Interviewer: The target is a nucleic acid/nucleotide deaminase from a Kutzneria polymorphic toxin system, possibly just one domain: MSTSEPSRPPWARDAVWAAEVGKEIDPATTDPRTHVTTGIVFDDDGFRFDELVISGEHSEWFVKADAYLREHLTSPAVRKPRLTAVPVASHVEVQLAMLMREFNIKHLTVVINHDSICSGFLSCPRAVAAILPRGSALTVWTRGAGLPSVLEGRRR

The starting binder is a nanobody: EVQLVESGGGLVQPGGSLRLSCTTSTSVSSLLVVGWYRQAPGKQRELVASIFKRGKKVYADSMKGRFTISRDNARNTVFLEMNNLTTEDTAVYYCNAYLRTGKYSAESYWGQGTQVTVSS

Structure prediction before any mutation:
């Protein structure tokens, strides 16, 4: 792909395409038993990784993300090991970043069933930046977005 | 549940070649990703190569050009061809696979490993 930054396919910058993909995703659930962030994942060749849809606190990727973030971020909220799991680790963006790191994948695009990327003190962009190396990125389409969000890696 | 059986390890001289096999108890084409990992004494387990259900292959940077992963769906087997081996490739090699277990979940399964020893 790109020699200077992750190259995104032209179709991955198209809001019409993202909206059509989004129709295939179950609506976001508020069921407290699942707390599931879901999406459909594409590589740069347009192949779908929908067989690897990441979910909730029951996945291996949640466990890996939670452990990594507790060890490598200095936030007071993250550094309280006797508290509950790091909330952002359950999000598809963060779990997908752990998957990308494990399999040395430079770029993926995901269309998710929520209308925003998590923000706040420990946010999905900050968590993804800590997990992914420089030169890697995750492109995220939220429900109804006209433009994608690009979450770039900063780890070295 | 998926059972994975590695074979093909052994003793080989530097510069030599080996082909490892990972035979799966379920259809290999139904697995989300199958990968080879290795663990040398005193070191962390590390990814060597993986092959995704749709055929995409990923290699650890340090393995480029020497190792090749492939899949034979008819034999339910994933292969790792290792060439130009050095003593630094001495390790136990493990097969790992992910199987979808629900709409939003997958579980990973590990083989027992096969020893590769590169020694003069």

Numbering sequentially along each chain, how does it sit?

Designer: Every structure and binding effect we discuss is computed, not measured. The binder's Val33, Leu47, Ser50, Phe52, Val58 and Tyr98 gather around target Phe103. In CDR2, Lys53, Arg54 and Lys56 form salt bridges with target Glu51, Asp50 and Asp43, while CDR3 reaches target Val36, Glu60 and Trp61. This design is our initial template, and any mutant that improves on the template replaces it.

Interviewer: What does p.Lys53Pro/p.Ser108Pro do?

Designer: Computed binding goes down. In the template, Lys53 pairs with target Glu51, and Ser108 in CDR3 hydrogen-bonds to target Glu60. Proline can do neither and restricts the backbone, but the mutant has no reliable placement, so the cause is uncertain.

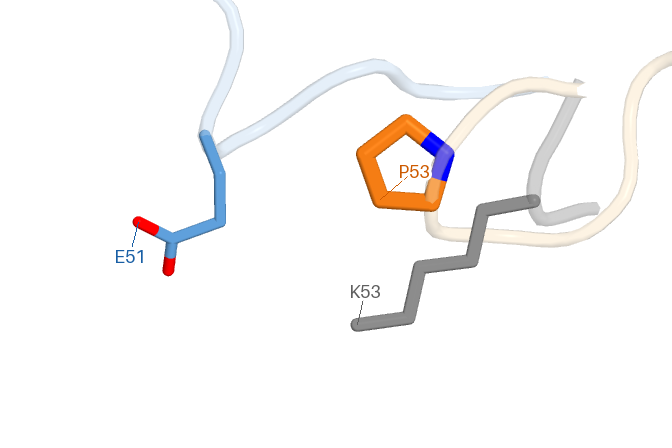
The p.Lys53Pro change beside target Glu51, with the old side chain gray, the new one orange and target residues blue. These views use one predicted model apiece and draw its polar contacts as dashes; the discussion ignores those that don't recur across predictions.

Interviewer: And p.Ser108Phe on its own?

Designer: Computed binding goes up, making this the template. The hydrogen bond to target Glu60 gives way to a ring lying against target Glu60, Trp61 and Lys64. An aromatic side chain probably suits the tryptophan and the carbon stretches of its charged neighbors. The binder also shifts, altering contacts elsewhere.

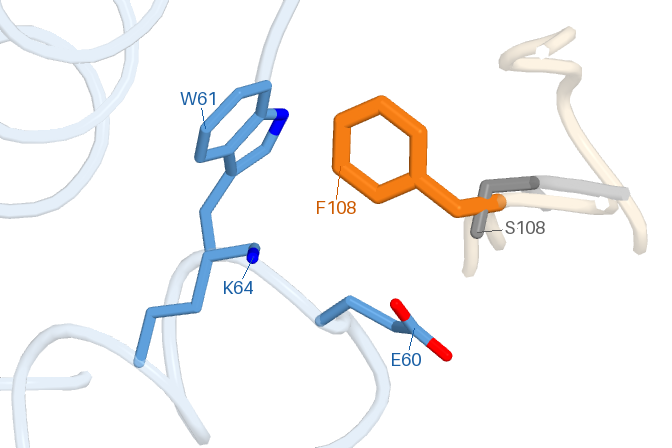
The p.Ser108Phe change with target Glu60, Trp61 and Lys64.

Interviewer: What about p.Lys53Tyr/p.Lys103Leu?

Designer: Computed binding drops sharply, and no dependable pose emerges. The template's Lys53 now rests against target Asp50, while its Lys103, in CDR3, only grazes target Ile54. Removing a positive charge beside an acidic loop may be costly, though either change could be responsible.

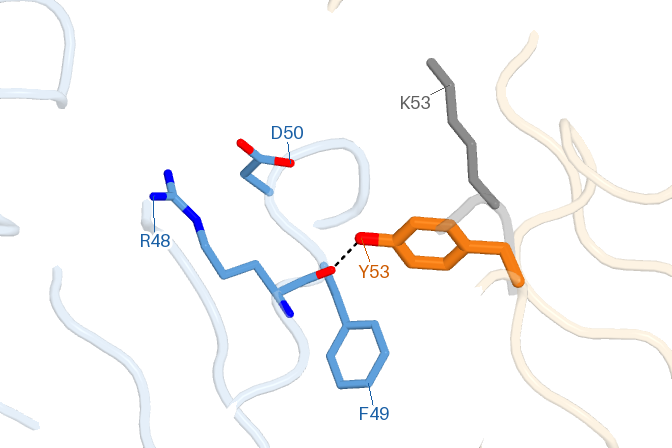
The p.Lys53Tyr change near target Arg48, Phe49 and Asp50.

Interviewer: How does p.Arg100Gly/p.Ser105Met fare?

Designer: It sends computed binding far down. Both positions are in CDR3, where Arg100 hydrogen-bonds to the backbone of target Glu51 and Ser105 brushes target His58. Glycine cannot make that side-chain bond and methionine needs more room, but without a trustworthy pose these are only possible reasons.

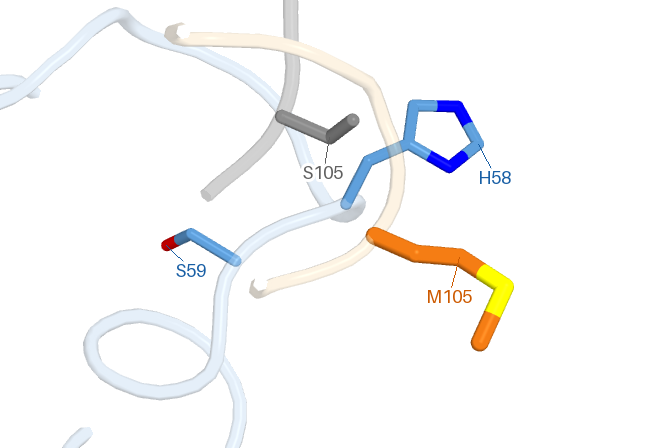
The p.Ser105Met change, laid onto the earlier design's pose, near target His58 and Ser59.

Interviewer: And p.Arg54Leu/p.Ser105Leu?

Designer: Computed binding goes down steeply, with the mutant's position unresolved. Arg54 lies against target Phe47 and pairs with Asp50, although it is also near the like-charged Arg48. Leucine removes both attraction and repulsion. Since both mutants that enlarge Ser105 fare badly, that position may dislike hydrophobic bulk, though neither tests it alone.

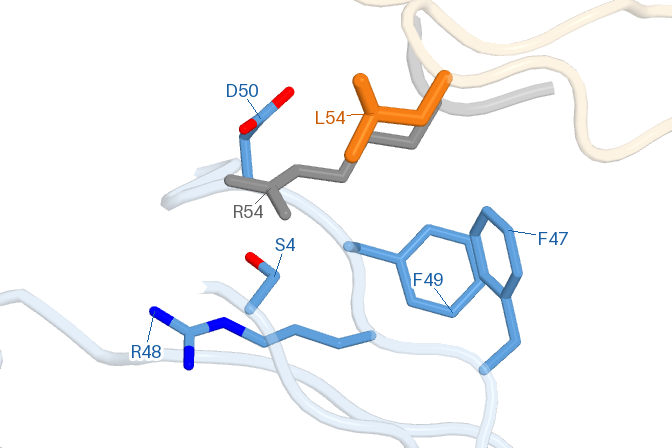
The p.Arg54Leu change, laid onto the earlier design's pose, near target Phe47, Arg48, Phe49 and Asp50.

Interviewer: What happens with p.Leu32Ile/p.Ala106Asp?

Designer: Computed binding rises, and both changes enter the template. In CDR1, Ile32 sits against target Glu51, which leucine was only skimming. In CDR3, Asp106 turns a faint touch into close contact with target Ser59 and Glu60, including a hydrogen bond to the Glu60 backbone that may offset the neighboring negative charges. Binder Lys53 also regains its salt bridge, and binder Asp61 forms one with target Lys106. The credit cannot be divided.

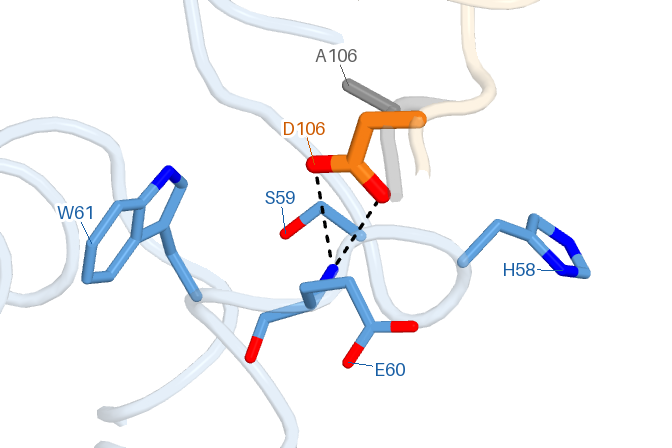
The p.Ala106Asp change with target His58, Ser59, Glu60 and Trp61.

Interviewer: What is the effect of p.Arg100His/p.Tyr104Phe?

Designer: A large fall in computed binding. Arg100 lies along target Glu51 and, in this template, hydrogen-bonds to the backbone of target Val53. The shorter histidine hardly reaches that loop, and binder Ile32 loses Glu51 too. In CDR3, Phe104 meets target Val36 just as tyrosine does, so suspicion falls more on histidine.

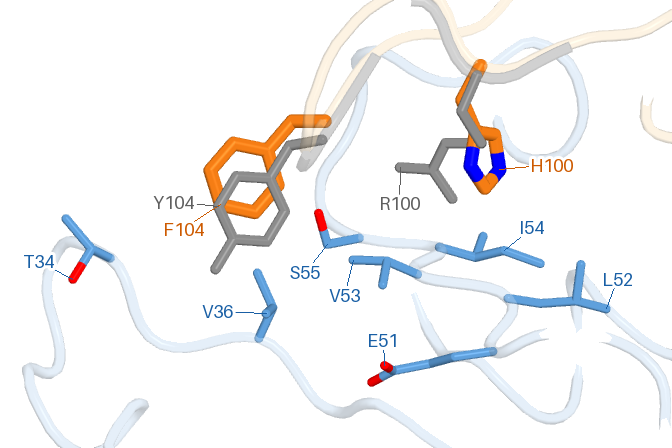
The p.Arg100His/p.Tyr104Phe changes near target Val36, Glu51, Leu52 and Val53.

Interviewer: And p.Arg54Ile/p.Val58Tyr?

Designer: Up goes computed binding, and the template takes both. Ile54 gives up arginine's contacts with target Phe47 and Asp50 to settle against Arg48 and Phe49. Tyr58, also in CDR2, meets target Ile105, whereas valine met Asn104. Better hydrophobic contact is a plausible reason, from either change. The Asp50 salt bridge is evidently dispensable here, which adds to the suspicion of Leu105 earlier.

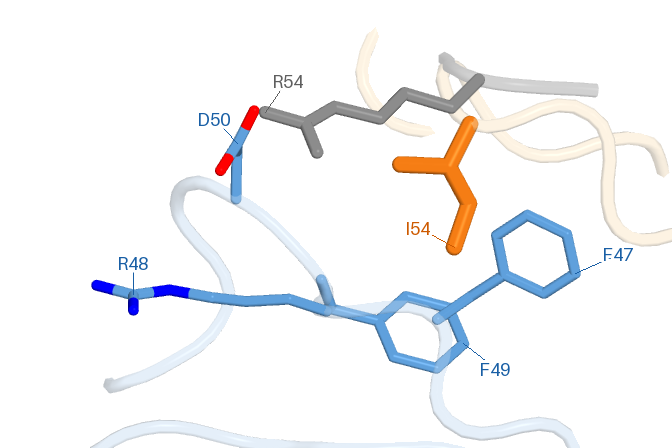
The p.Arg54Ile change with target Phe47, Arg48, Phe49 and Asp50.

Interviewer: What does p.Arg100Gln do alone?

Designer: Computed binding stays about level, so arginine remains. Glutamine loses the hydrogen bond and packing at target Glu51 but leans on target Val53 instead. That bond therefore seems inessential, and a long, flexible polar side chain may be enough.

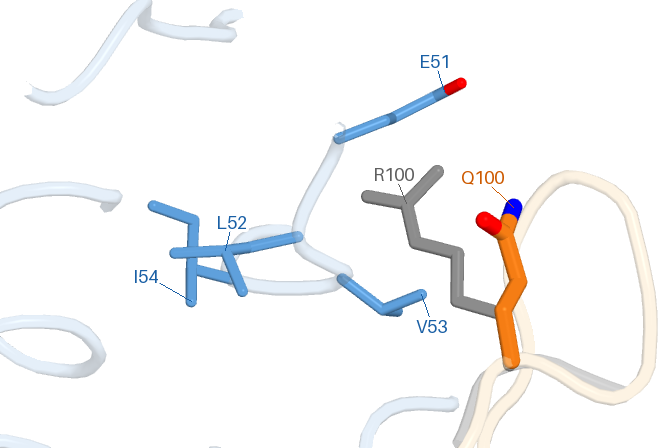
The p.Arg100Gln change near target Glu51, Leu52, Val53 and Ile54.

Interviewer: How about p.Ser50Phe/p.Tyr59Gly?

Designer: This CDR2 pair takes computed binding down. Phe50 touches target Phe103 as serine does, and Gly59 keeps the backbone hydrogen bond to target Asn104. Binder Lys56 stops packing against target Asp43, but the contacts explain little. Crowding at 50 or a looser backbone at 59 might contribute.

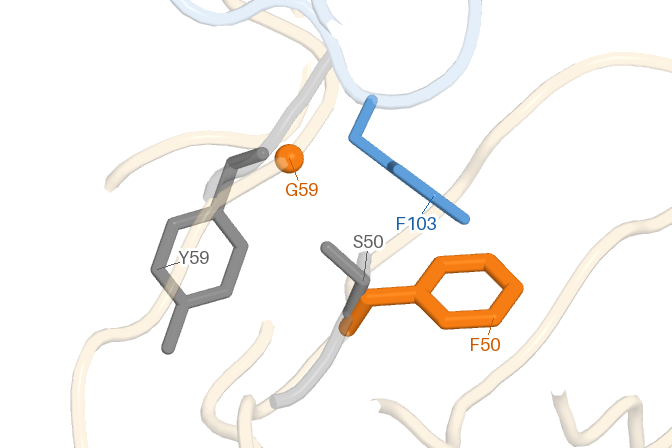
The p.Ser50Phe/p.Tyr59Gly changes with target Phe103.

Interviewer: And p.Arg100Gln/p.Lys103Ser?

Designer: Computed binding is essentially unchanged, as is the template. Gln100 rests on target Glu51 without arginine's hydrogen bond. Ser103 brushes target Ile54, where lysine has no lasting contact. Binder Lys103 thus looks replaceable, pointing tentatively to Tyr53 in the earlier p.Lys53Tyr/p.Lys103Leu mutant.

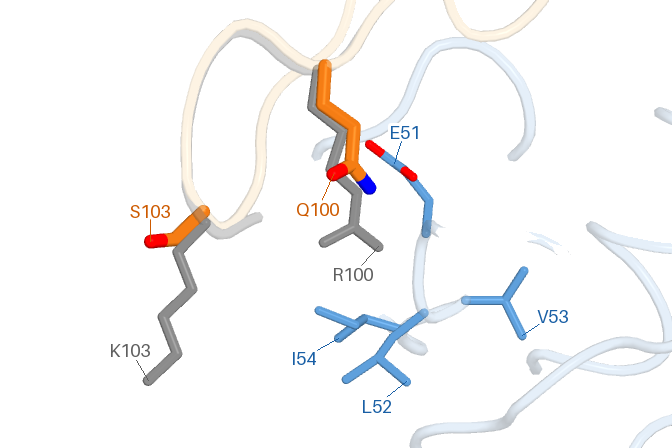
The p.Arg100Gln/p.Lys103Ser changes near target Glu51, Val53 and Ile54.

Interviewer: What comes of p.Asp106Gly/p.Phe108Trp?

Designer: Computed binding declines. Glycine abandons aspartate's contacts with target Ser59 and Glu60. Trp108 hydrogen-bonds to target Glu60 and trades Lys64 for Phe103, but binder Tyr98 loses its hold on target Trp61. The larger ring may displace its neighbor, or the missing aspartate may matter more.

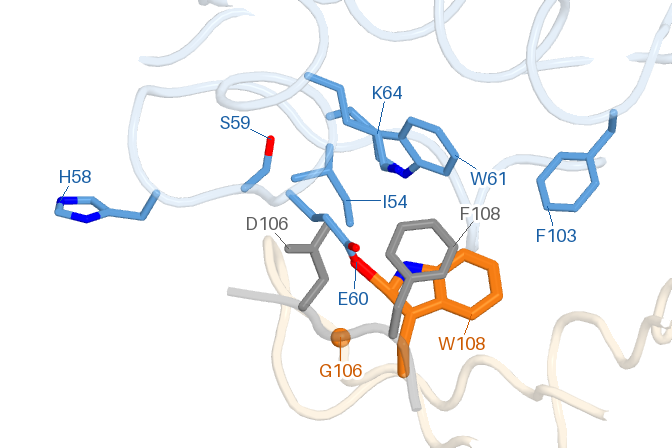
The p.Asp106Gly/p.Phe108Trp changes with target Ser59, Glu60, Trp61, Lys64 and Phe103.

Interviewer: And p.Ile32Trp/p.Phe52Gly?

Designer: Computed binding goes down heavily, and the binder finds no credible placement. Phe52 in CDR2 spans target Phe49, Phe103 and Ile105, so glycine probably leaves a hole in that hydrophobic cluster. Tryptophan could also be too big where Ile32 meets target Glu51.

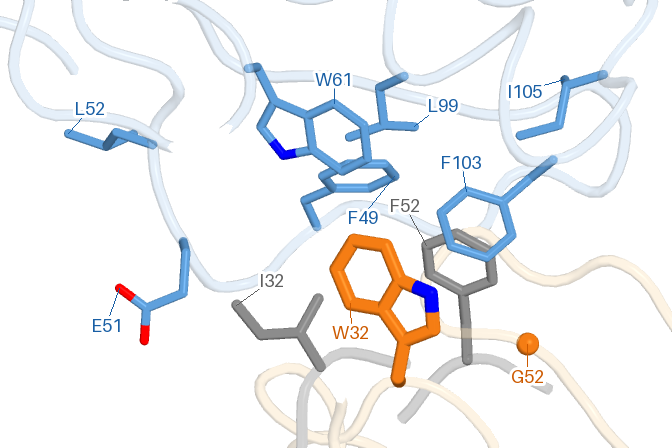
The p.Ile32Trp/p.Phe52Gly changes near target Phe49, Glu51, Phe103 and Ile105.

Interviewer: What about p.Tyr58His/p.Asp106Glu?

Designer: The result is much lower computed binding. The binder's His58 still meets target Ile105. Glu106 keeps the bond to the target's Glu60 backbone and adds one to Ser59, though it no longer lies against Glu60. Elsewhere, binder Asp61 loses its hydrogen bond to target Asn104, and Lys56 its packing on target Asp43. These modest differences don't explain so large a drop.

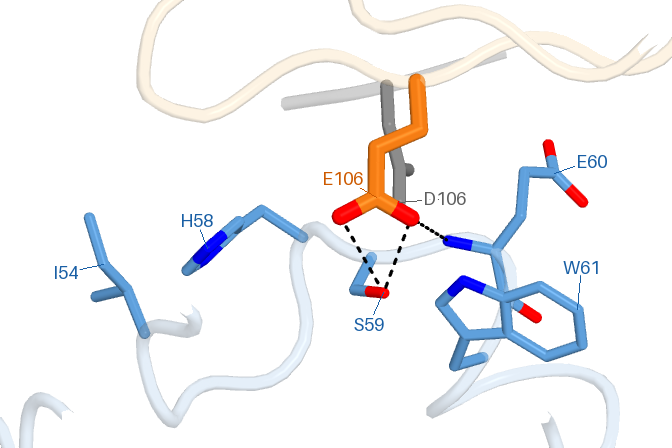
The p.Asp106Glu change with target His58, Ser59, Glu60 and Trp61.

Interviewer: And p.Gly102Ser/p.Tyr104Lys?

Designer: Computed binding holds roughly steady, and neither change is kept. Position 102 in CDR3 has no persistent target contact either way. Lys104 leaves target Val36 and just skims target His58, suggesting that the ring at 104 contributes little.

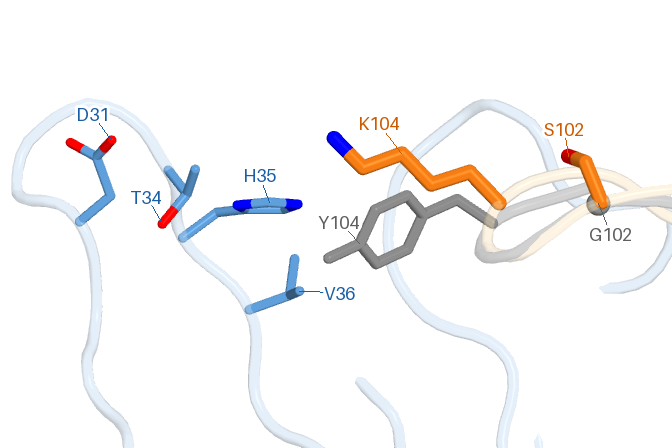
The p.Gly102Ser/p.Tyr104Lys changes near target Thr34, His35 and Val36.

Interviewer: Which design comes out best overall?

Designer: The one carrying p.Leu32Ile/p.Arg54Ile/p.Val58Tyr/p.Ala106Asp/p.Ser108Phe, with computed binding far above the start and a confidently predicted interface: EVQLVESGGGLVQPGGSLRLSCTTSTSVSSLIVVGWYRQAPGKQRELVASIFKIGKKYYADSMKGRFTISRDNARNTVFLEMNNLTTEDTAVYYCNAYLRTGKYSDEFYWGQGTQVTVSS

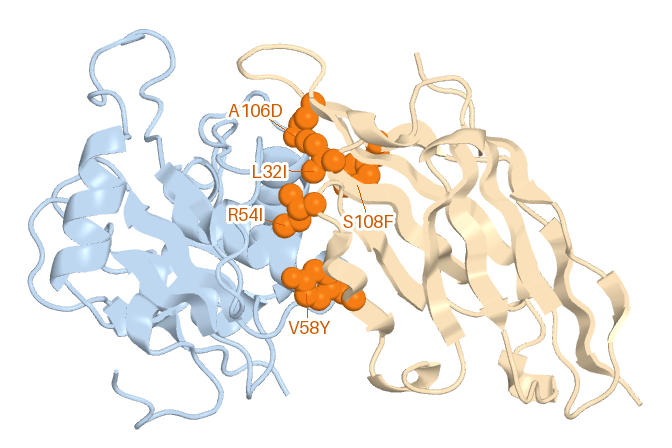
The final complex, with the target pale blue, the binder pale orange and side chains that differ from the start as orange spheres.

Interviewer: So what does this target want from a binder?

Designer: The predictions favor hydrophobic cover for target Phe49, Phe103 and Ile105, supplied by binder Val33, Leu47, Phe52, Ile54 and Tyr58. They also favor aromatic rings at binder 98 and 108 against target Trp61, with Phe108 the only gain traced to a single change.

Around that core, the best model places binder Lys53 and Lys56 against the target's acidic loop, Ile32 on target Glu51, Asp106 at the target's Glu60 backbone, and Asp61 by target Asn104 and Lys106. Binder 100 accepts arginine or glutamine, and 102 to 104 tolerate some polar replacements.

The predictions discourage losing binder Lys53 or Phe52, adding bulk at 32, 50, 105 or beyond phenylalanine at 108, putting glycine or histidine at 100, and replacing Tyr58, Tyr59 or Asp106. Each warning comes from paired changes, so none is established for one position alone.